The target was the energy transducer TonB from Burkholderiales.

Target sequence: MEEEGTVSLRFLVGADGKVIQSEVEKSSGFKRLDEAARAGLSKCAFKPATVDGKPEQGWASMKYTWRLE

Starting antibody Fv, numbered sequentially along each chain: VH: EVQLVESGGGVVQPGGSLRLSCAASGFTFFIHNMHWVRQAPGKGLEWVSVIRALISKPYYADSVKGRFSISRDDSKNSLYLQMNSLRTEDTALYYCAKYPLELESDHSTFTHKDAVWGQGTTVTVSS VL: QSVLTQPPSASGTPGQRVTISCSGSSSNIGIYRVNWYQQLPGTAPKLLIYSNNNRPSGVPDRFSGSKSGTSASLAISGLQSEDEADYYCAAGDSNNAFVFGGGTKLTVL

Structure prediction before any mutation:
């Protein structure tokens, strides 16, 4: 059976939307897939957190599901 | 608007080669598995190949293993199919497709839709 | 490698409920999710149902899918003339392939 599963990630997102830190919060069950998702998705920009409409640093969550299709 | 646009089809003789391209736009390409599916004239759909997101691991239908090679260039939002040692039974309309992705995120800028298919590019293998 | 078996044709009259079967095996439908595709004449296929029973945005709720054991079914209630099309089931396969059924031509009488 091909490697599949859901990885839960946390990203510390700066006020500019870029990822400062990344962590695997819950493994998919496959370390190779967890690391590929963490490293690959860390390169994305995110909408930063806001306080009174002003962008600030904050944690964001992501669940990515590995499937063949 | 999500779009997949195939190109590179044509007429070749048996034993020849072609390289198909698929240009993607309107969604976050690099997080999606990408597929090639073909349809011979008057026939049903036949899955050809997939390349998995992020790890770029390819899989092939038995009918094309060893002859076809799928690849992707995430920096160009592009998918490719190198077809070698072509046979008359490879004659078909070739579609590029993405399938739904299960992704949940806080504050993401990712755009993704359920499934999208291109309009296809025609490959004719005849002597 | 493996085959998903669909009836080659189906028919119904407007307003009726029609089901299209998709028979597989423990190596495909038994462990992988099923998608359904609609193909209108002269057009690219369109996803109708994914992950066994989910409808993408824009697909009417008269289309529904189900899966039991090694078989799947597409149901179309309140049949309409625009539903006349070819319908394909699809699933993953245990040897890392993906397979389509042979397709069912639905005629609306």
């Amino acid at each position: 059976m091909e490697e599949e599963g859901t990885v839960s990630l946390r990203f510390l997102v700066g006020a500019d939307g870029k990822v400062i830190q990344s962590e695997v919060e819950k493994s998919s069950g496959f370390k190779r897939l967890d690391e590929a998702a963490r490293a690959g998705l860390s390169k994305c920009a995110f909408k930063p957190a806001t306080v009174d409409g002003k962008p600030e640093q904050g944690w964001a969550s992501m669940k990515y599901t590995w499937r063949l299709e | 608007e999500v779009q997949l646009v195939e190109s590179g089809g044509g007429v070749v003789q048996p034993g020849g080669s072609l390289r198909l391209s698929c240009a993607a736009s309107g969604f976050t390409f690099f997080i999606h598995n990408m597929h090639w599916v073909r349809q011979a004239p008057g026939k049903g759909l036949e899955w050809v190949s997939v390349i998995r997101a992020l790890i770029s691991k390819p899989y092939y239908a038995d009918s094309v293993k060893g002859r076809f090679s799928i690849s992707r260039d995430d920096s160009k939002n592009s998918l490719y199919l190198q077809m070698n040692s072509l046979r008359t039974e490879d004659t078909a309309l070739y579609y590029c497709a993405k399938y739904p992705l299960e992704l949940e995120s806080d504050h993401s800028t990712f755009t993704h839709k359920d499934a999208v298919w291109g309009q296809g590019t025609t490959v004719t293998v005849s002597s | 490698q493996s085959v998903l078996t669909q009836p080659p044709s189906a028919s119904g009259t407007p307003g009726q409920r029609v089901t299209i079967s998709c028979s597989g095996s423990s190596s495909n439908i038994g462990i992988y999710r099923v998608n359904w595709y609609q193909q209108l004449p002269g057009t690219a296929p369109k996803l109708l149902i994914y992950s066994n029973n989910n409808r993408p945005s824009g697909v009417p709720d008269r289309f529904s899918g189900s899966k039991s054991g090694t078989s799947a079914s597409l149901a179309i209630s309140g049949l309409q003339s625009e539903d006349e099309a070819d319908y394909y089931c699809a699933a993953g396969d245990s040897n890392n392939a993906f397979v389509f059924g042979g397709g069912t031509k639905l005629t609306v009488l």

Nothing was measured in the lab: every structure and every outcome was computed.

The first mutant, heavy S105→G in CDR-H3, ranked worse than the starting design, which remained the reference. Serine had hydrogen-bonded to the backbone of target S61 and rested against target M62, whereas glycine only grazed S61. Losing the side chain probably removed support along this strand and may have loosened the loop.

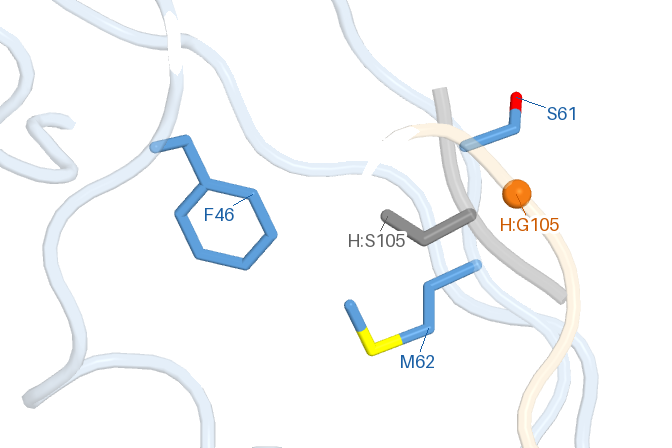
Heavy S105→G near target F46, S61 and M62, with the old side chain gray, the new one orange and target residues blue. The close-ups each come from a single predicted structure, whose polar contacts are dashed; a bond that most other predictions lack is treated as absent in the text.

Heavy T109→W, further along CDR-H3, was predicted to impair binding. Threonine had lain against target K47, but tryptophan found no lasting contact, suggesting that the large ring could not use the same space.

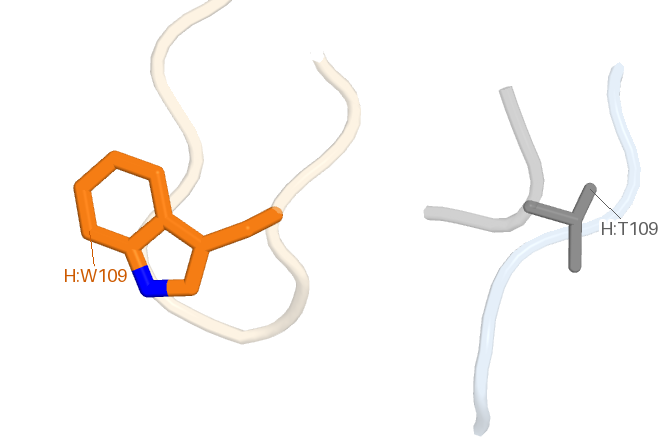
Heavy T109→W, with the old binder laid onto the new pose and no target residue close enough to draw.

Predicted affinity fell with heavy S108→P. Serine had touched target F46; proline made no persistent contact, although heavy H107 now reached F46. Proline's restricted backbone may have suited this part of CDR-H3 poorly.

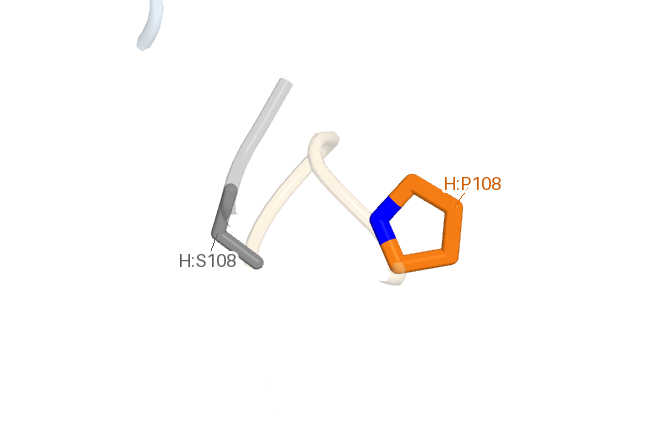
Heavy S108→P, with the old binder laid onto the new pose and no target residue within drawing range.

Heavy A53→T, in CDR-H2, ranked far worse. Both residues merely brushed target Y64 and W66, so the contacts did not explain the drop. The branched threonine may have strained the loop.

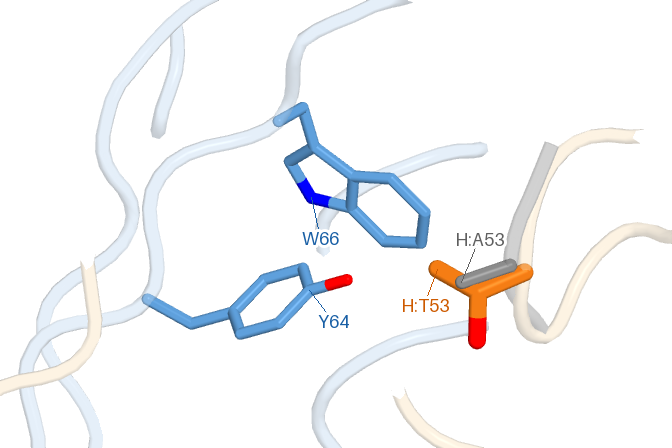
Heavy A53→T beside target Y64 and W66.

Heavy L54→M was predicted to improve binding and became the reference. Like leucine, methionine lay against target A37, Y64 and W66, where a helix meets a strand. Elsewhere, heavy F30 gained target G40 and light F98 gained target L68, while heavy L103 lost target Y64. The longer, flexible side chain plausibly fitted this hydrophobic patch more comfortably.

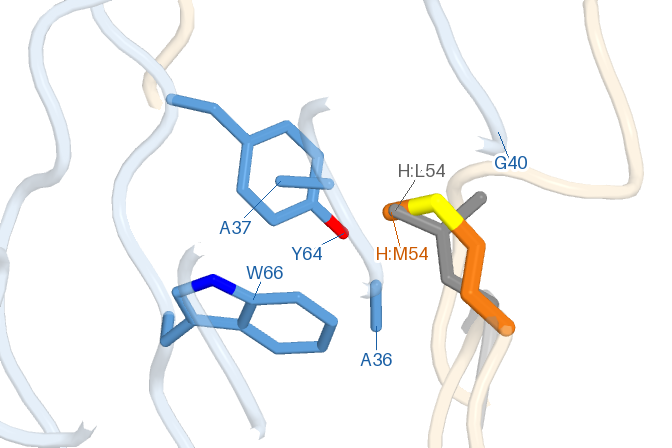
Heavy L54→M among target A36, A37, G40, Y64 and W66.

With heavy N33→W in CDR-H1, predicted affinity fell sharply. Asparagine had hydrogen-bonded to the backbone of target R67, L68 and E69, the end of the chain. Tryptophan instead leaned on target W66, R67 and L68, and heavy E102 came close to the like-charged target E69. The added bulk apparently could not make up for the lost hydrogen bonds.

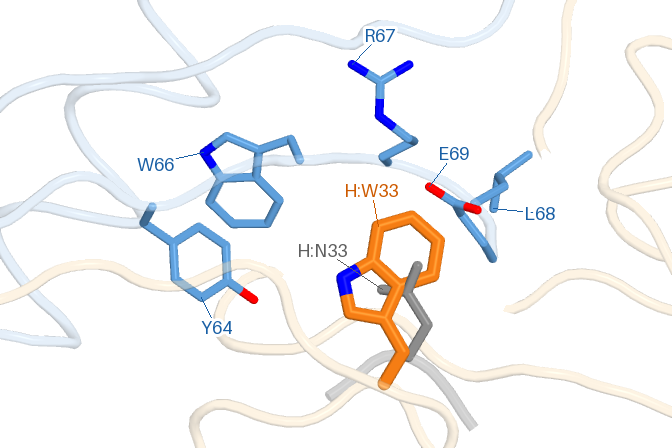
Heavy N33→W with target Y64, W66, R67, L68 and E69.

Heavy L103→M, in CDR-H3, left the ranking about level, so leucine stayed. Either side chain rested on target M62, which suggested that both supplied adequate hydrophobic cover. Heavy S105 lost its hydrogen bond to target S61, while heavy F110 gained target F46.

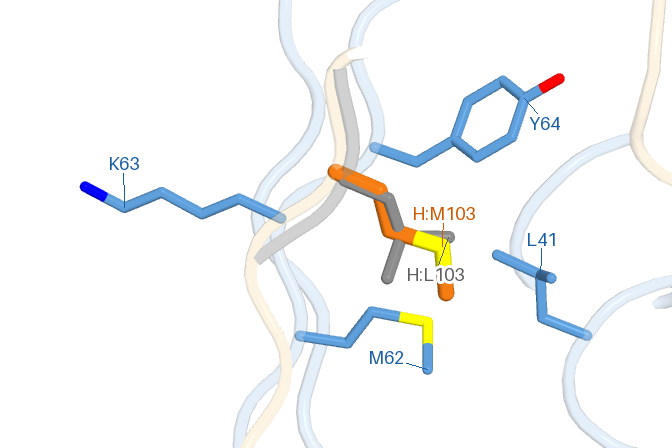
Heavy L103→M near target L41, M62, K63 and Y64.

Predicted affinity hardly moved with heavy Y99→M, and the replacement was not kept. Methionine lay against target E69 as tyrosine had, so the aromatic ring and hydroxyl of this CDR-H3 residue seemed dispensable. A new salt bridge between light R33 and target E4 brought no net benefit.

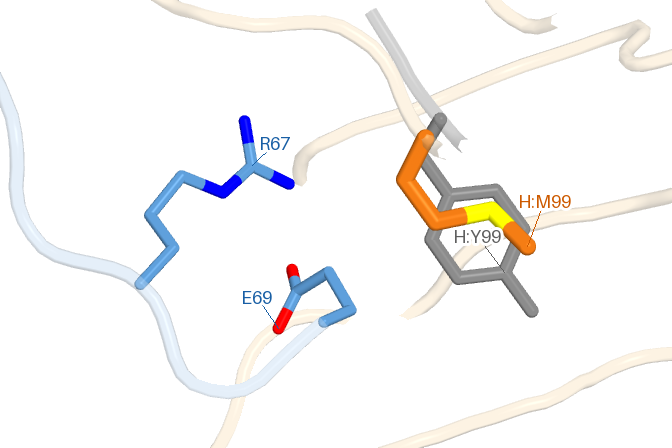
Heavy Y99→M beside target R67 and E69.

Heavy S105→Y ranked below the reference. Tyrosine kept target M62, added target F46 and A60, and hydrogen-bonded to the backbone of target K47 instead of S61. Heavy H107, however, lost its own bonds to K47 and its contact with A60. The ring seemed to displace a neighbor, and with glycine also worse, a small polar residue looked best suited here.

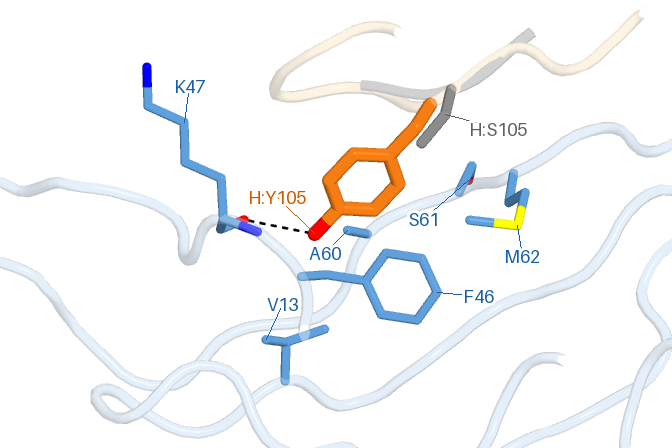
Heavy S105→Y among target V13, F46, K47, A60, S61 and M62.

Heavy H107→Y made little difference to predicted binding, and histidine was retained. Tyrosine gave up one hydrogen bond to the backbone of target K47 but preserved the backbone-to-backbone one, and it lay against K47 and target A60. Either ring could apparently serve, perhaps because the main chain did much of the work.

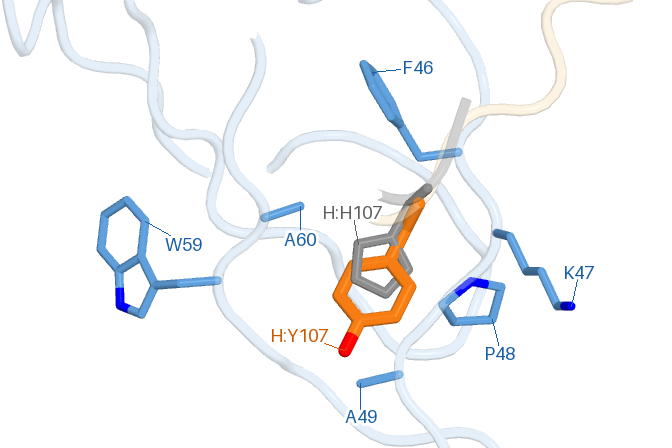
Heavy H107→Y with target F46, K47, P48, A49, W59 and A60.

Light F98→Y, in CDR-L3, ranked about the same and was not carried forward. Phenylalanine had touched target L68 and E69, and tyrosine kept only E69. The added hydroxyl formed no hydrogen bond with the target, which may explain why it offered nothing.

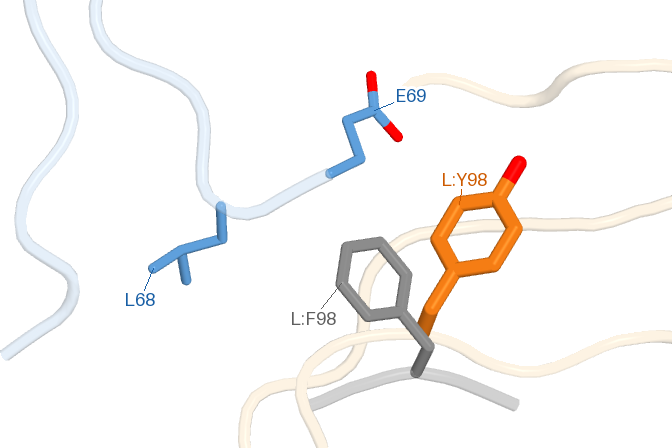
Light F98→Y beside target L68 and E69.

Heavy R52→L, in CDR-H2, was predicted to impair binding severely. Arginine had hydrogen-bonded to the backbone of target E3; leucine cannot do so and only skimmed target L68. Heavy N33 also lost its bonds to target L68 and E69, and heavy Y59 its bond to target E2. Arginine therefore seemed to help hold both ends of the target chain against the antibody.

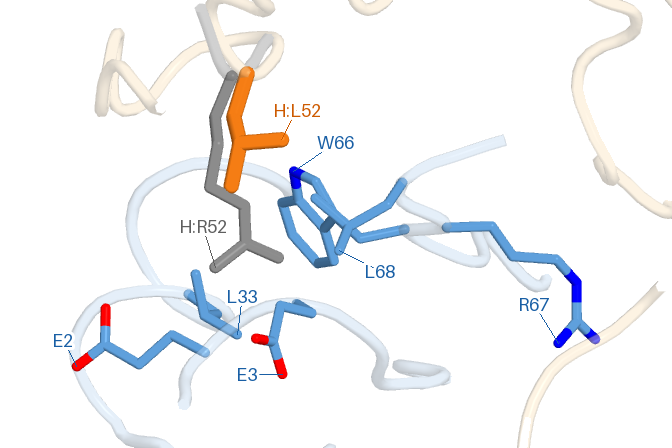
Heavy R52→L with target E2, E3, L33, W66, R67 and L68.

Heavy N33→D ranked far below the reference. Despite its similar size, aspartate lost the hydrogen bonds to the backbone of target R67, L68 and E69 and scarcely reached R67. It lacks asparagine's amide donor and brings a negative charge near the acidic target E69. Together with the tryptophan result, this pointed to a need for the neutral amide.

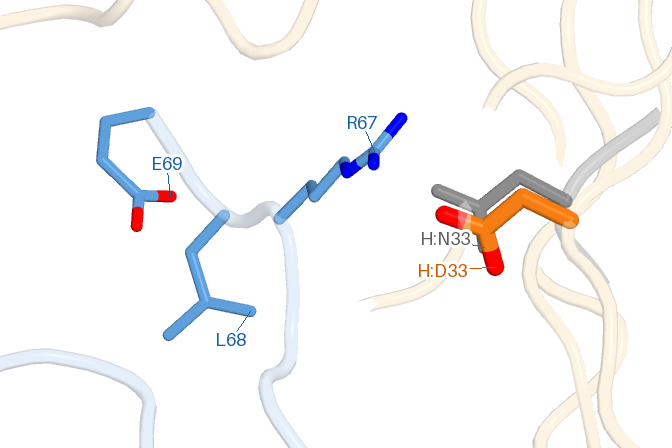
Heavy N33→D near target R67, L68 and E69.

Predicted affinity rose with heavy Y59→R, which joined heavy M54 in the new reference. This CDR-H2 tyrosine had rested on target E2 and hydrogen-bonded to it. Arginine kept the contact and formed a salt bridge, so a positive charge probably suited the target's acidic N-terminal stretch better. Heavy M54 also gained target G40.

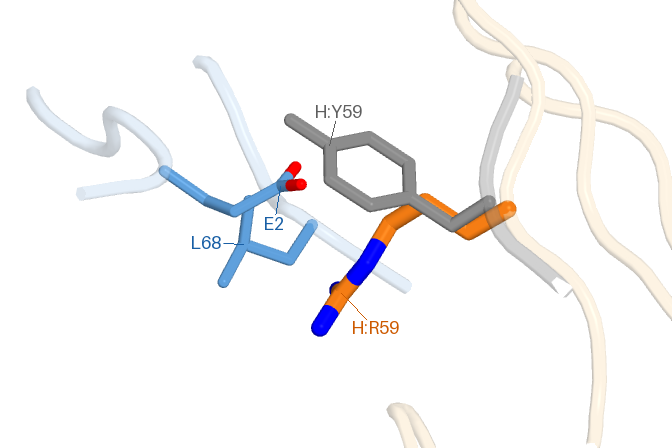
Heavy Y59→R beside target E2 and L68.

The reversion heavy M54→L ranked worse, so methionine stayed. Leucine still touched target Y64 and W66 but lost target A37 and G40 on the helix, and heavy F30 lost G40 too. Methionine was thus preferred with either residue at heavy position 59, probably because it spanned helix and strand more easily.

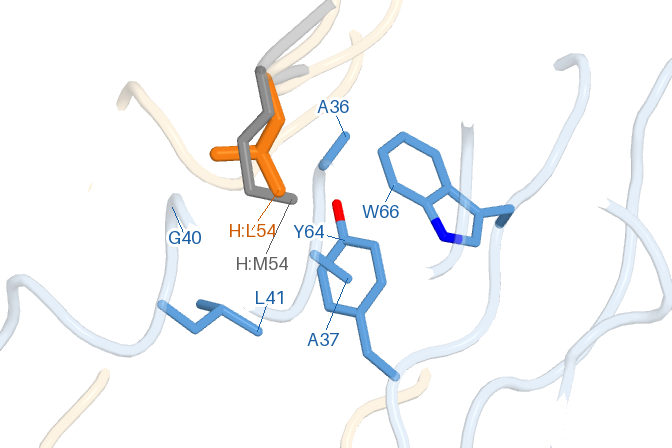
Heavy M54→L among target A36, A37, G40, L41, Y64 and W66.

Heavy R52→S caused a large fall in predicted affinity. The hydrogen bond to the backbone of target E3 disappeared, and serine made no stable contact of its own. Since a small polar residue fared poorly just as leucine had, the position seemed to need arginine's reach and donor groups, and perhaps its charge.

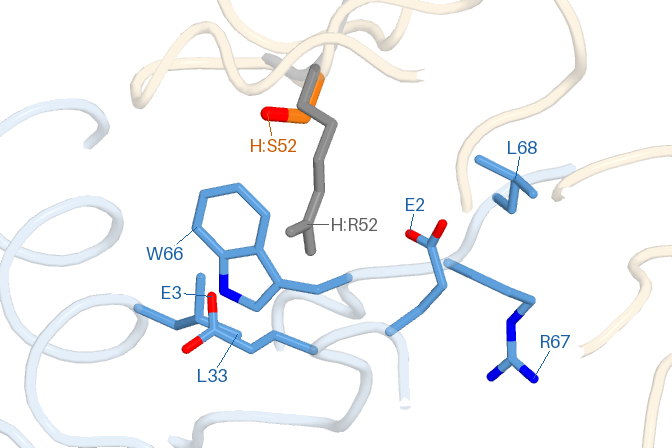
Heavy R52→S with target E2, E3, L33, W66, R67 and L68.

Heavy I31→P, in CDR-H1, ranked far worse. Isoleucine had rested on target L41 and hydrogen-bonded through its backbone to target Y64. The mutant could not be placed reliably on the target, so its contacts were unknown. Proline lacks a backbone NH and may have distorted the loop.

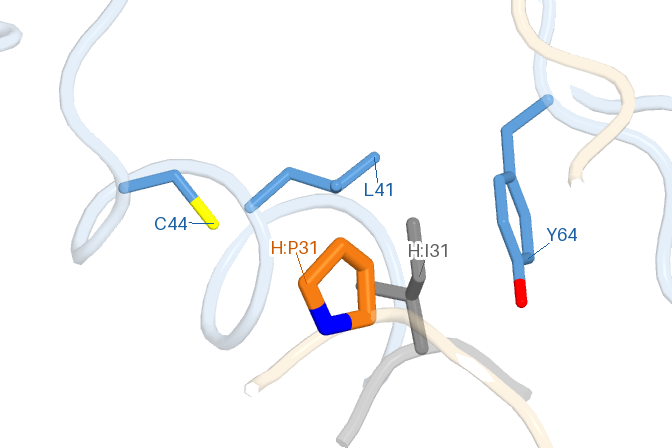
Heavy I31→P near target L41, C44 and Y64.

The best design carried heavy L54→M and heavy Y59→R. It ranked far better than the start, and its interface was predicted with confidence.

Final sequence: VH: EVQLVESGGGVVQPGGSLRLSCAASGFTFFIHNMHWVRQAPGKGLEWVSVIRAMISKPRYADSVKGRFSISRDDSKNSLYLQMNSLRTEDTALYYCAKYPLELESDHSTFTHKDAVWGQGTTVTVSS VL: QSVLTQPPSASGTPGQRVTISCSGSSSNIGIYRVNWYQQLPGTAPKLLIYSNNNRPSGVPDRFSGSKSGTSASLAISGLQSEDEADYYCAAGDSNNAFVFGGGTKLTVL

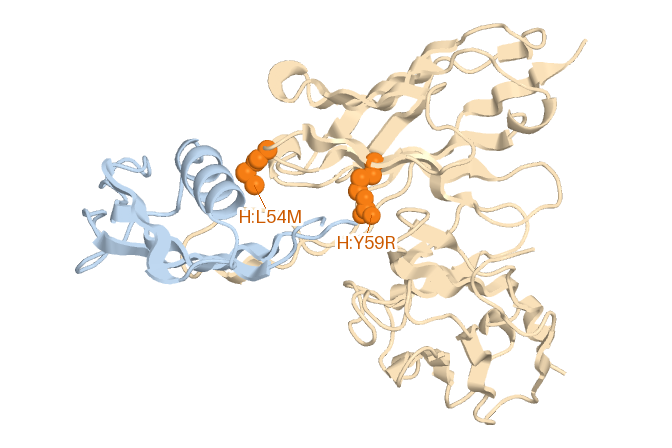
The final complex, with the target pale blue, the binder pale orange and the side chains that differ from the start as orange spheres.

Overall, the predictions favored a binder that held both ends of the target chain through polar contacts. That meant asparagine at heavy 33 for the backbone around target R67 to E69, arginine at heavy 52 for the backbone of target E3, and arginine at heavy 59 to pair with target E2. On the hydrophobic face around target A37, G40, L41, Y64 and W66, they favored flexible methionine at heavy 54, alongside heavy I31 and a small alanine at heavy 53.

CDR-H3 ran along target S61 to T65 with backbone hydrogen bonds from heavy E102 and E104, neither of which was varied, and did best with its small polar residues at heavy 105, 108 and 109. Similar or hydrophobic replacements were tolerated without gain at heavy 99, 103 and 107 and light 98. The predictions argued against proline at heavy 31 or 108, large rings at heavy 33, 105 or 109, glycine at heavy 105, threonine at heavy 53, a negative charge at heavy 33, and shorter, uncharged residues at heavy 52.